Target, an antibiotic biosynthesis monooxygenase from Mycobacteriales: MHTAFIRVRVRPEHAERAARAMLGLVEPTLAEPGCITYEFYRDLDDPGLFHCFEHWDTRQSLDDHGSTVHVRAFLDEFGPVIEQWDSHHTVGLS

Starting design, a 64-residue minibinder: MLEEFVDSFYRFTFSDGEDAENFYRQMLLSWRDYPELKRILEETGMSIDELAEYIYERVYEARQ

Folding the sequences together gives this model.
Amino acid sequence: MHTAFIRVRVRPEHAERAARAMLGLVEPTLAEPGCITYEFYRDLDDPGLFHCFEHWDTRQSLDDHGSTVHVRAFLDEFGPVIEQWDSHHTVGLS
Amino acid sequence: MLEEFVDSFYRFTFSDGEDAENFYRQMLLSWRDYPELKRILEETGMSIDELAEYIYERVYEARQ
């Protein structure tokens, strides 16, 4: 199992549109081979900050996810307004 | 221009270098028709893959 934590901050004026687009990624991503968990969370304090939590069966499945048309479409539209993107690959303590 | 464009990638951080390089490549592919990126590729003669590697070396590796 391969676990990733992602933080994405967009300019606040784009936050509602970005939130809807992130929700639109969930169903197509859960349908991808090897996707176990794919969840978005809105930060309670920072209006433009979102968190994503992902589990994939293999690293290859996660790498393949990045090349999908739905991820590329998201980055094409929202890439210019991303102020911060942090991606951390992790292993569970439990 | 090139260096300013490359420096803008400091906004993106990764715990894993392979993840970083893949991300840079995908961002460049998503933006390949944008005028600023097209000009950079024309002026430098780099391919998308070459520019992704350049960004990886100047941003990800330099940060490590």
């Amino acid at each position: 199992m391969h676990t990733a934590f992602i933080r994405v901050r967009v300019r606040p004026e784009h936050a509602e549109r970005a939130a809807r687009a992130m929700l639109g990624l969930v169903e197509p991503t859960l349908a991808e081979p090897g996707c176990i968990t794919y969840e978005f969370y809105r930060d309670l304090d920072d209006p433009g900050l979102f968190h994503c939590f992902e589990h994939w069966d293999t690293r290859q499945s996660l790498d393949d996810h990045g090349s999908t048309v739905h991820v590329r479409a998201f980055l094409d539209e929202f890439g210019p307004v991303i102020e911060q993107w942090d991606s951390h690959h992790t292993v569970g303590l439990s | 221009m090139l260096e300013e464009f490359v420096d803008s990638f400091y906004r993106f951080t990764f715990s894993d270098g392979e993840d970083a390089e893949n991300f840079y490549r995908q961002m460049l592919l998503s933006w390949r028709d944008y005028p600023e990126l097209k000009r950079i590729l024309e002026e430098t003669g780099m391919s998308i893959d070459e520019l992704a590697e350049y960004i990886y070396e100047r941003v990800y590796e330099a940060r490590q």

The site comprises a target strand, Glu83 to His89, the preceding Ile82, and helical residues between Arg59 and Pro80. The binder pairs with that strand through backbone hydrogen bonds from Arg11, Thr13 and Ser15, and sets Phe12, Phe14 and Phe23 against target Trp85. Its second helix faces the helical part of the site. Throughout, residues numbered 34 or below are the binder's, and those numbered 59 or above are the target's.

All structures and binding effects described here are computed, not measured. Each candidate is compared with the parent sequence, the best design up to that point.

## Candidate 1: Q26N + S30A

Both swaps lie in the second helix, where Gln26 only grazes target Gly66, Ser67 and Arg72, and Ser30 rests against Asp76. The candidate ranks higher and becomes the parent sequence.

Asn26 hydrogen-bonds to the Gly66 backbone and contacts Ser67, while Ala30 meets Leu75 as well as Asp76. Elsewhere, Arg11 bonds to the Gly79 backbone, Phe12 reaches Ile82 and Tyr34 bonds to Asp76, although Glu18 loses its salt bridge to Arg59. A shorter amide and a small nonpolar side chain may seat the helix better, but their contributions cannot be separated.

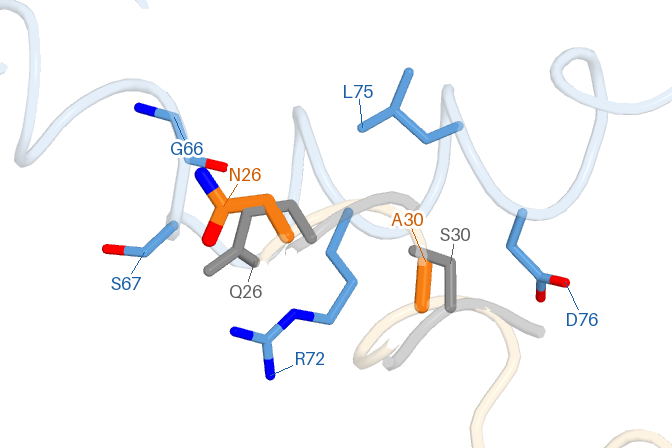
Q26N + S30A near target Gly66, Ser67, Leu75 and Asp76, with old side chains gray, new ones orange and target residues blue. Dashes in these pictures mark polar contacts in a single prediction; some don't hold up in repeat predictions, and the text doesn't count them.

## Candidate 2: D16P + D19E

Asp16, in the loop after the binder's strand, forms a salt bridge with target Arg59, and Asp19, in the second helix, hydrogen-bonds to Ser87 and His89. Predicted affinity decreases.

The complex is too uncertain for new contacts to be read. Proline removes the charge that pairs with Arg59 and constrains the loop, while glutamate may overshoot the partners of Asp19.

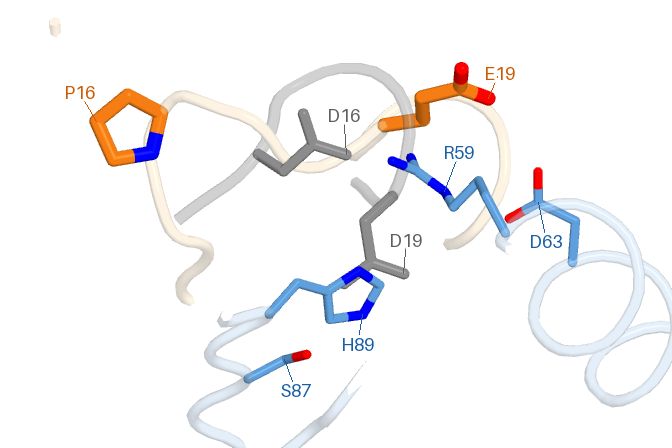
D16P + D19E with target Arg59, Asp63, Ser87 and His89.

## Candidate 3: S15H + D19L

Loop residue Ser15 bonds to the backbone of target Ser87 and His89 and lies against His88. Asp19 also bonds to Ser87 and His89. This is a far poorer predicted binder.

No reliable bound arrangement emerges. Leucine cannot replace the carboxylate's hydrogen bonds, and histidine may crowd the end of the strand pairing, so either swap could be responsible.

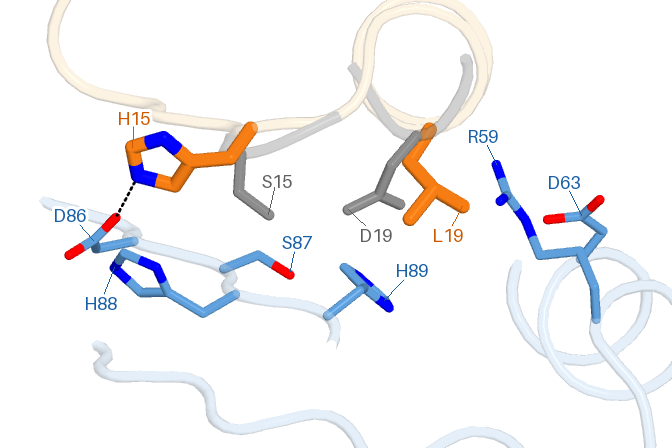
S15H + D19L beside target Asp86, Ser87, His88 and His89.

## Candidate 4: N26L

Asn26 hydrogen-bonds to the backbone of target Gly66 and touches Ser67. With leucine in its place, the design ranks lower.

Its placement on the target is uncertain. Leucine is close to asparagine in shape but lacks the amide, suggesting that this position needs polar bonding as well as fit.

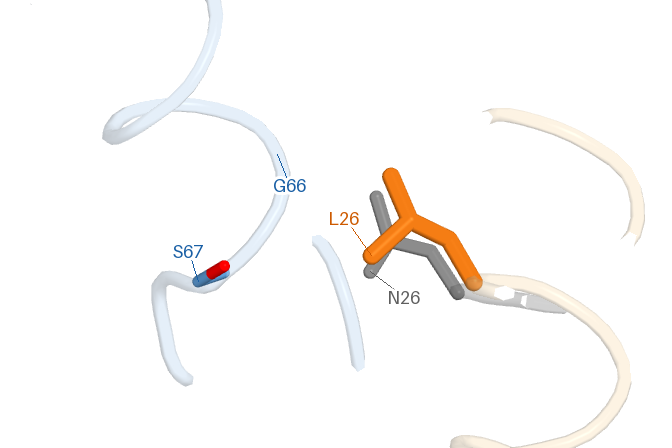
N26L next to target Gly66 and Ser67.

## Candidate 5: E18Y + W31K

At opposite ends of the second helix, Glu18 makes marginal contact with target Arg59 and Trp31 covers Gly79 and Pro80. Predicted affinity decreases sharply.

The binding geometry is unresolved. Lysine is probably a poor substitute for a flat ring over a glycine and proline surface, though the tyrosine may also contribute.

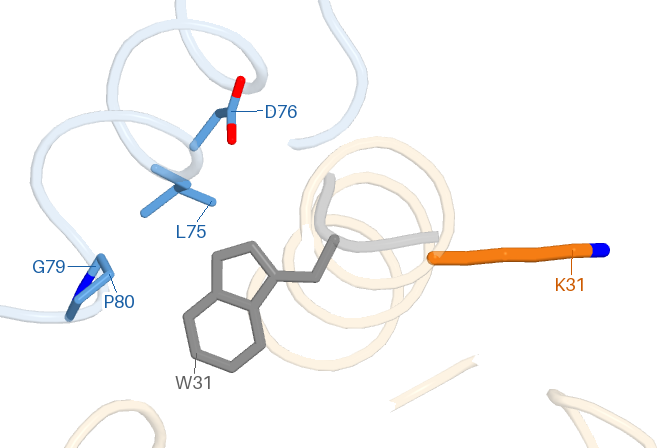
W31K, overlaid on the parent's pose, with target Leu75, Asp76, Gly79 and Pro80.

## Candidate 6: F14Q + E18Q

Phe14, on the binder's strand, sits against target Trp85 and Ser87, while Glu18 only brushes Arg59. The pair ranks far lower.

There is no dependable model of the complex. Losing aromatic packing on Trp85 seems a likelier cause than neutralizing a peripheral glutamate, but neither swap is tested alone.

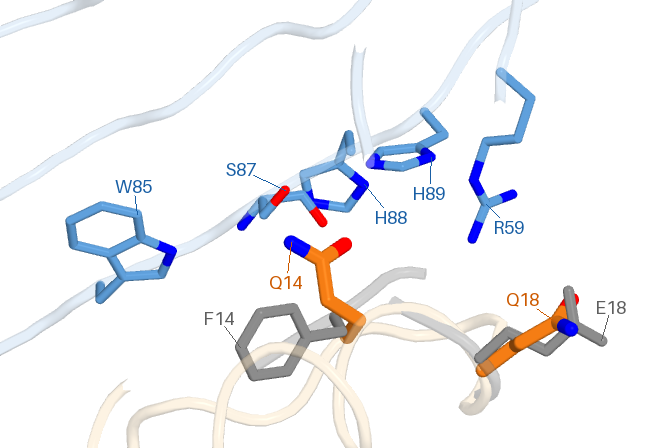
F14Q + E18Q, superimposed on the parent's pose, near target Arg59, Trp85 and Ser87.

## Candidate 7: N26K

Lysine replaces Asn26, the hydrogen-bond partner of the target's Gly66 backbone. The result is a much poorer predicted binder.

New contacts cannot be assigned with confidence. Lysine can donate hydrogen bonds, but its long, charged side chain is presumably ill suited to a backbone lying so close.

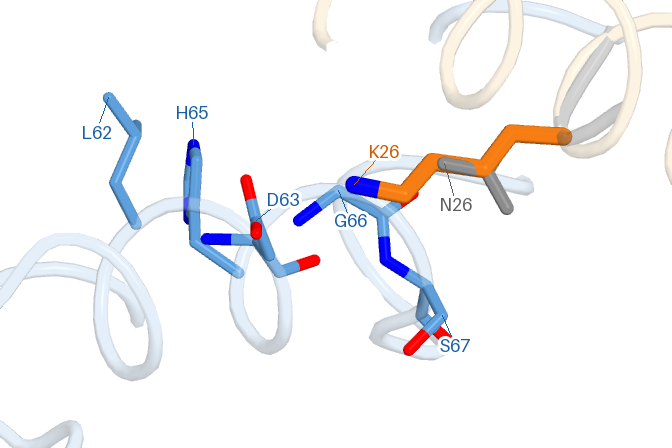
N26K, placed on the parent's pose, near target Asp63, Gly66 and Ser67.

## Candidate 8: M27L + Y34K

Met27, in the second helix, contacts target Leu75. Tyr34, in the following loop, hydrogen-bonds to both the side chain and backbone of Asp76. Predicted affinity increases greatly, and both swaps are carried forward.

Leu27 keeps the Leu75 contact, and Lys34 retains the backbone bond while forming a salt bridge with Asp76. Glu18 regains its bridge to Arg59, and Arg11 loses contact with Glu83. Charge pairing at Asp76 is a plausible source of the gain, and leucine may add to it by packing with less flexibility than methionine.

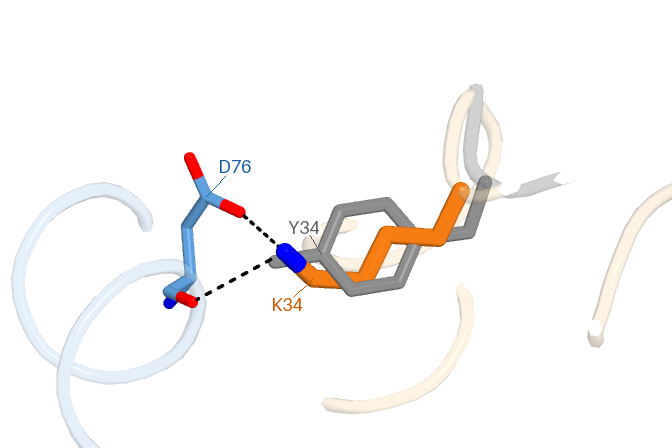
Y34K beside target Asp76.

## Candidate 9: F14L + R32D

Phe14 lies against target Trp85 and Ser87, and loop residue Arg32 sits near the like-charged Arg72. The candidate ranks far below its parent sequence.

Leu14 scarcely reaches either partner, Asp32 makes no stable target contact, and the bridge from Glu18 to Arg59 is lost. The charge reversal thus yields no new ion pair, and any relief of repulsion is probably outweighed by thinner packing on Trp85.

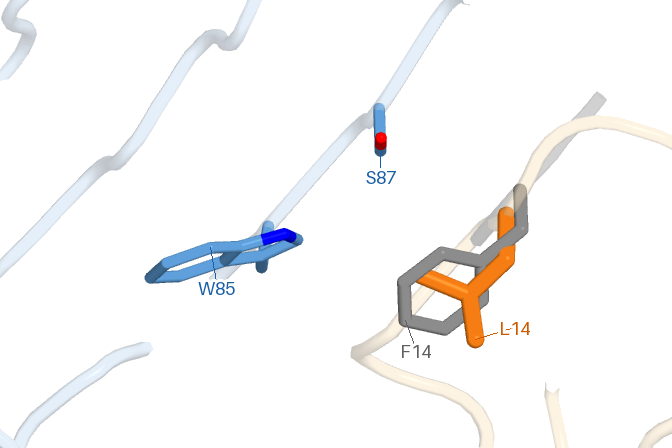
F14L with target Trp85 and Ser87.

## Candidate 10: N26Q + L27M

These swaps restore two starting residues, replacing Asn26, which bonds to the target's Gly66 backbone, and Leu27, which touches Leu75. A large decrease in predicted affinity follows.

Gln26 bonds to Ser67 and Arg72 instead of Gly66, Met27 contacts Leu75 and Gly79, and Glu18 loses its bridge to Arg59. Reaching more target residues is evidently not enough. The shorter side chains may hold the helix in a better position and cost less to immobilize.

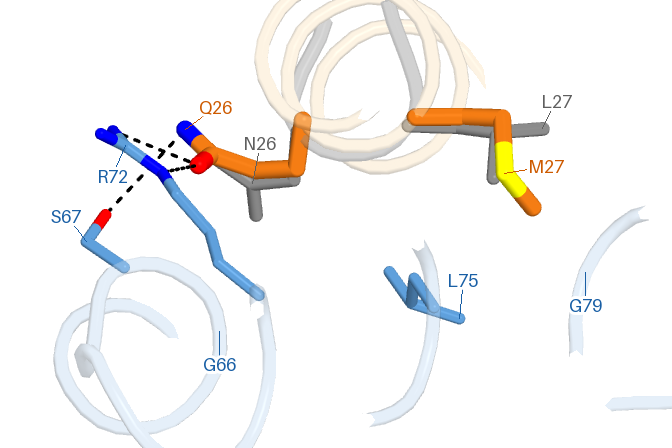
N26Q + L27M among target Gly66, Ser67, Arg72, Leu75 and Gly79.

## Candidate 11: F14N + L27A

Phe14 supplies nonpolar contact with target Trp85, and Leu27 does the same with Leu75. The double swap gives a far poorer predicted binder.

No trustworthy bound structure is obtained. Both replacements remove hydrophobic bulk, which likely undermines the strand and helix sides of the interface at once.

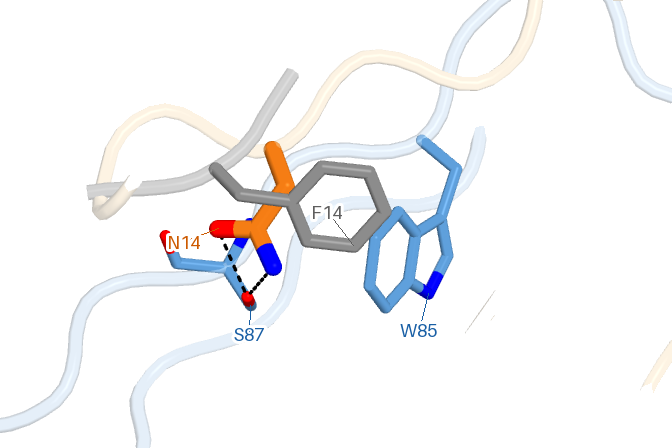
F14N near target Trp85 and Ser87.

## Candidate 12: F14L + W31F

Phe14 contacts target Trp85 and Ser87. In the present parent sequence, Trp31 bonds to the Leu75 backbone as well as covering Gly79 and Pro80. This candidate ranks much lower.

Its docking is uncertain. Both swaps preserve hydrophobicity but shrink the side chain, and phenylalanine lacks the indole's hydrogen-bond donor. Nonpolar character alone therefore seems insufficient at one or both positions.

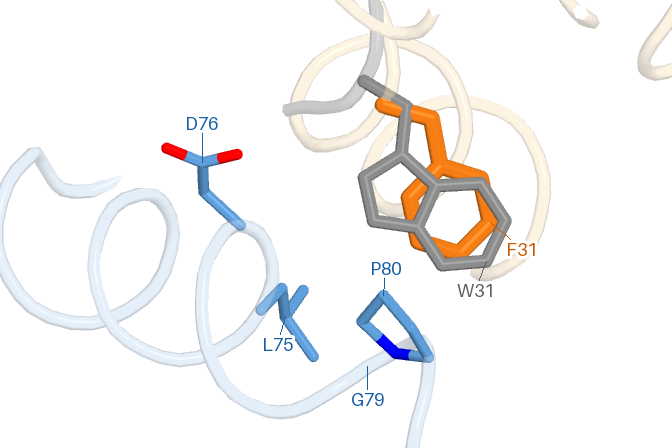
W31F, overlaid on the parent's pose, beside target Leu75, Gly79 and Pro80.

## Candidate 13: L27W

Tryptophan replaces Leu27, which rests on target Leu75. Predicted affinity decreases steeply.

Trp27 reaches both Leu75 and Gly79, and Arg11 again touches Glu83. However, Ala30 parts from Leu75 and Asp76, and Glu18 no longer bridges to Arg59. The large ring appears to prop the neighboring helical turn away from the target.

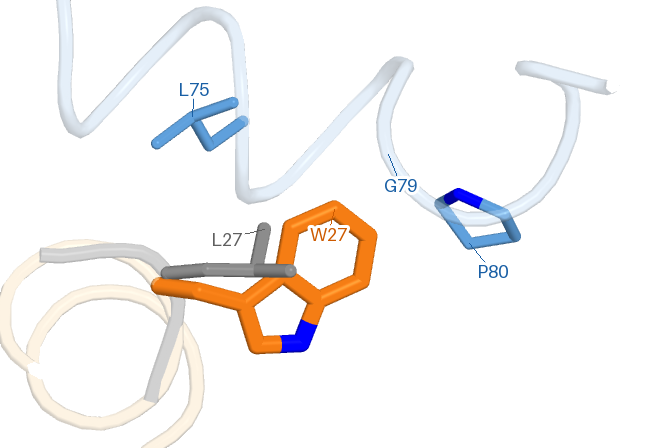
L27W with target Leu75, Gly79 and Pro80.

## Candidate 14: N22Y

Asn22, in the second helix, makes only glancing contact with target Asp63. The tyrosine variant ranks far lower.

Tyr22 presses against Asp63, while Ser15 loses contact with His88 and Lys34 loses its bond to the Asp76 backbone. Added bulk may shift the binder enough to disturb distant contacts, though these modest changes do not fully explain so large a drop.

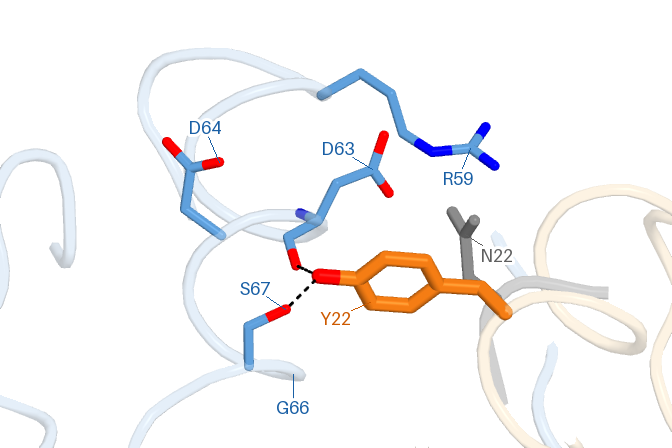
N22Y near target Arg59, Asp63, Asp64 and Ser67.

## Candidate 15: F12W + T13Y

On the binder's strand, Phe12 contacts target Ile82 and Trp85. Thr13 pairs with the backbone of Trp85 and Ser87 and hydrogen-bonds to Asp86. The candidate is a poorer predicted binder.

Trp12 additionally reaches Gly79. Tyr13 keeps the backbone pairing but trades the Asp86 bond for packing against Asp86 and His88. Arg11 loses its bond to Gly79, and Ala30 its contact with Leu75. The extra aromatic surface apparently does not repay these losses.

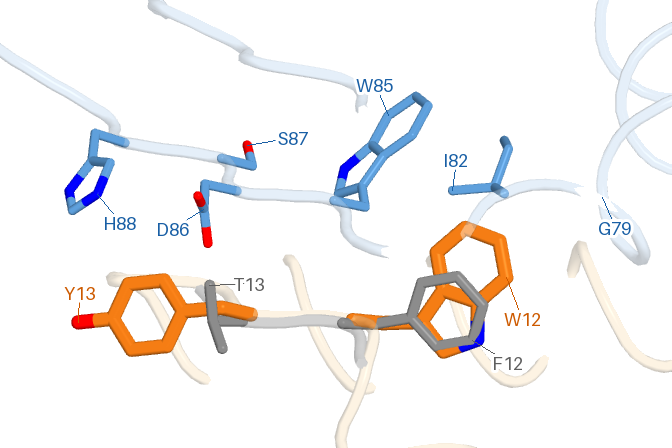
F12W + T13Y along target Gly79, Ile82, Trp85, Asp86 and His88.

## Candidate 16: S15N

Ser15 ends the strand pairing, bonding to the backbone of target Ser87 and His89 and touching His88. Predicted affinity increases, and Asn15 enters the parent sequence.

Asparagine makes the same set of contacts, so these do not explain the gain. Its amide might meet the His89 backbone with better geometry.

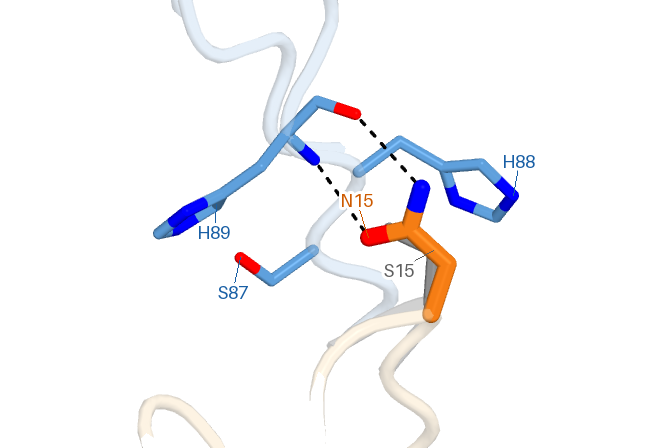
S15N beside target Ser87, His88 and His89.

## Candidate 17: N26Y

An aromatic ring replaces Asn26, which bonds to the target's Gly66 backbone and contacts Ser67. The design ranks far lower.

Tyr26 lies over Gly66 and Ser67 but bonds to the Asp63 backbone instead. Together with the leucine, lysine and glutamine variants, this suggests a specific preference for a short amide directed at Gly66.

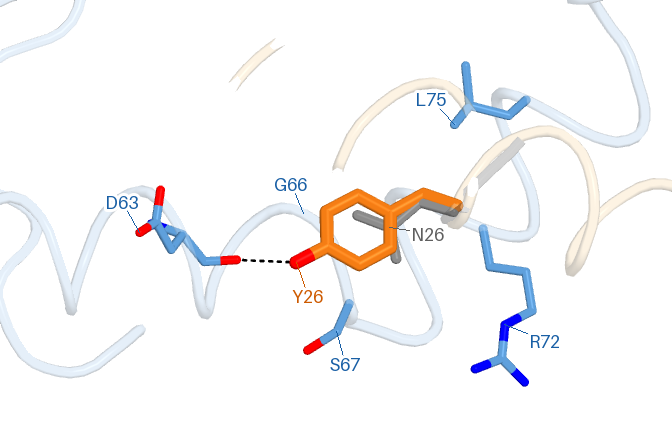
N26Y with target Asp63, Gly66, Ser67 and Arg72.

## Candidate 18: R32K

Arg32 places its positive charge near target Arg72. With lysine there, predicted affinity is essentially unchanged, and the parent sequence is retained.

Lys32 has no persistent target contact. The swap conserves charge and removes no favorable interaction with the target, which probably accounts for its neutrality.

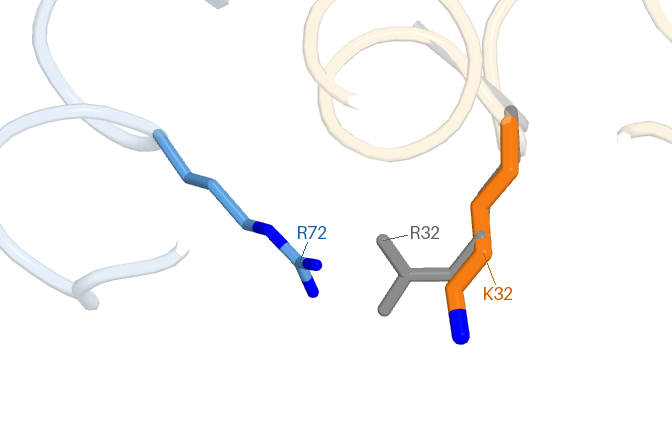
R32K near target Arg72.

## Candidate 19: L27Y + A30Q

Leu27 contacts target Leu75, and Ala30, one helical turn along, fits against Arg72, Leu75 and Asp76. The pair makes a far poorer predicted binder.

Tyr27 meets Gly79 instead of Leu75. Gln30 also leaves Leu75, while bonding to the Asp76 backbone. Phe23 picks up contact with Leu75, but Trp31 loses its bond there and its packing on Gly79 and Pro80. The two larger side chains probably push this end of the helix out of place.

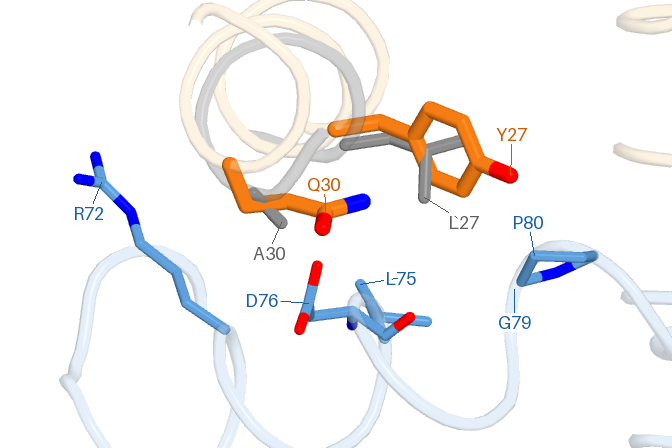
L27Y + A30Q among target Arg72, Leu75, Asp76, Gly79 and Pro80.

## The resulting design

The best design overall is candidate 16: MLEEFVDSFYRFTFNDGEDAENFYRNLLLAWRDKPELKRILEETGMSIDELAEYIYERVYEARQ

It carries S15N + Q26N + M27L + S30A + Y34K and ranks far higher than the starting design, with a confidently predicted interface.

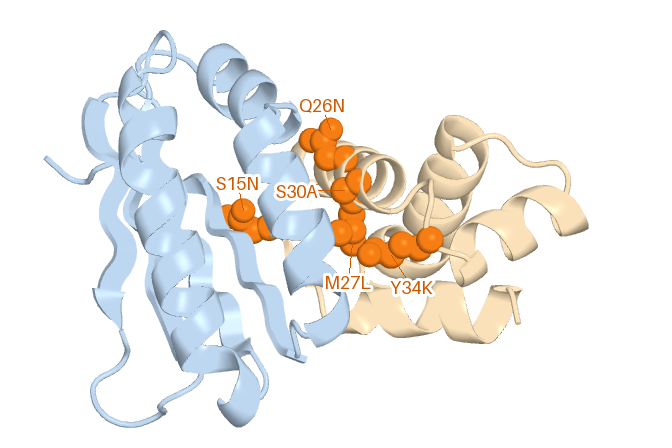
The whole final complex, with the target pale blue, the binder pale orange and side chains that differ from the start as orange spheres.

## What this target wants from a binder

Along the target strand, the predictions favor backbone pairing from binder positions 11, 13 and 15, with phenylalanines 12, 14 and 23 gathered on Trp85. Every candidate lacking Phe14 ranks far lower, although each carries a second swap. Short polar side chains complete this region: Thr13 for Asp86, Asn15 for the His89 backbone, Asp16 for Arg59, and Asp19 for Ser87 and His89.

Against the target helices, the favored binder has asparagine at 26 for the Gly66 backbone, leucine at 27 and alanine at 30 for a close fit on Leu75, tryptophan at 31 over Gly79 and Pro80, and lysine at 34 to pair with Asp76. Position 32 accepts arginine or lysine about equally.

The predictions disfavor large aromatic rings at 22, 26 and 27, the joint enlargement of 12 and 13, and combinations that shrink Phe14 or Trp31 or replace Asp19. Larger side chains often gain a local contact at the expense of others, so compact residues that preserve the existing hydrogen bonds are preferred where the helix runs close to the target.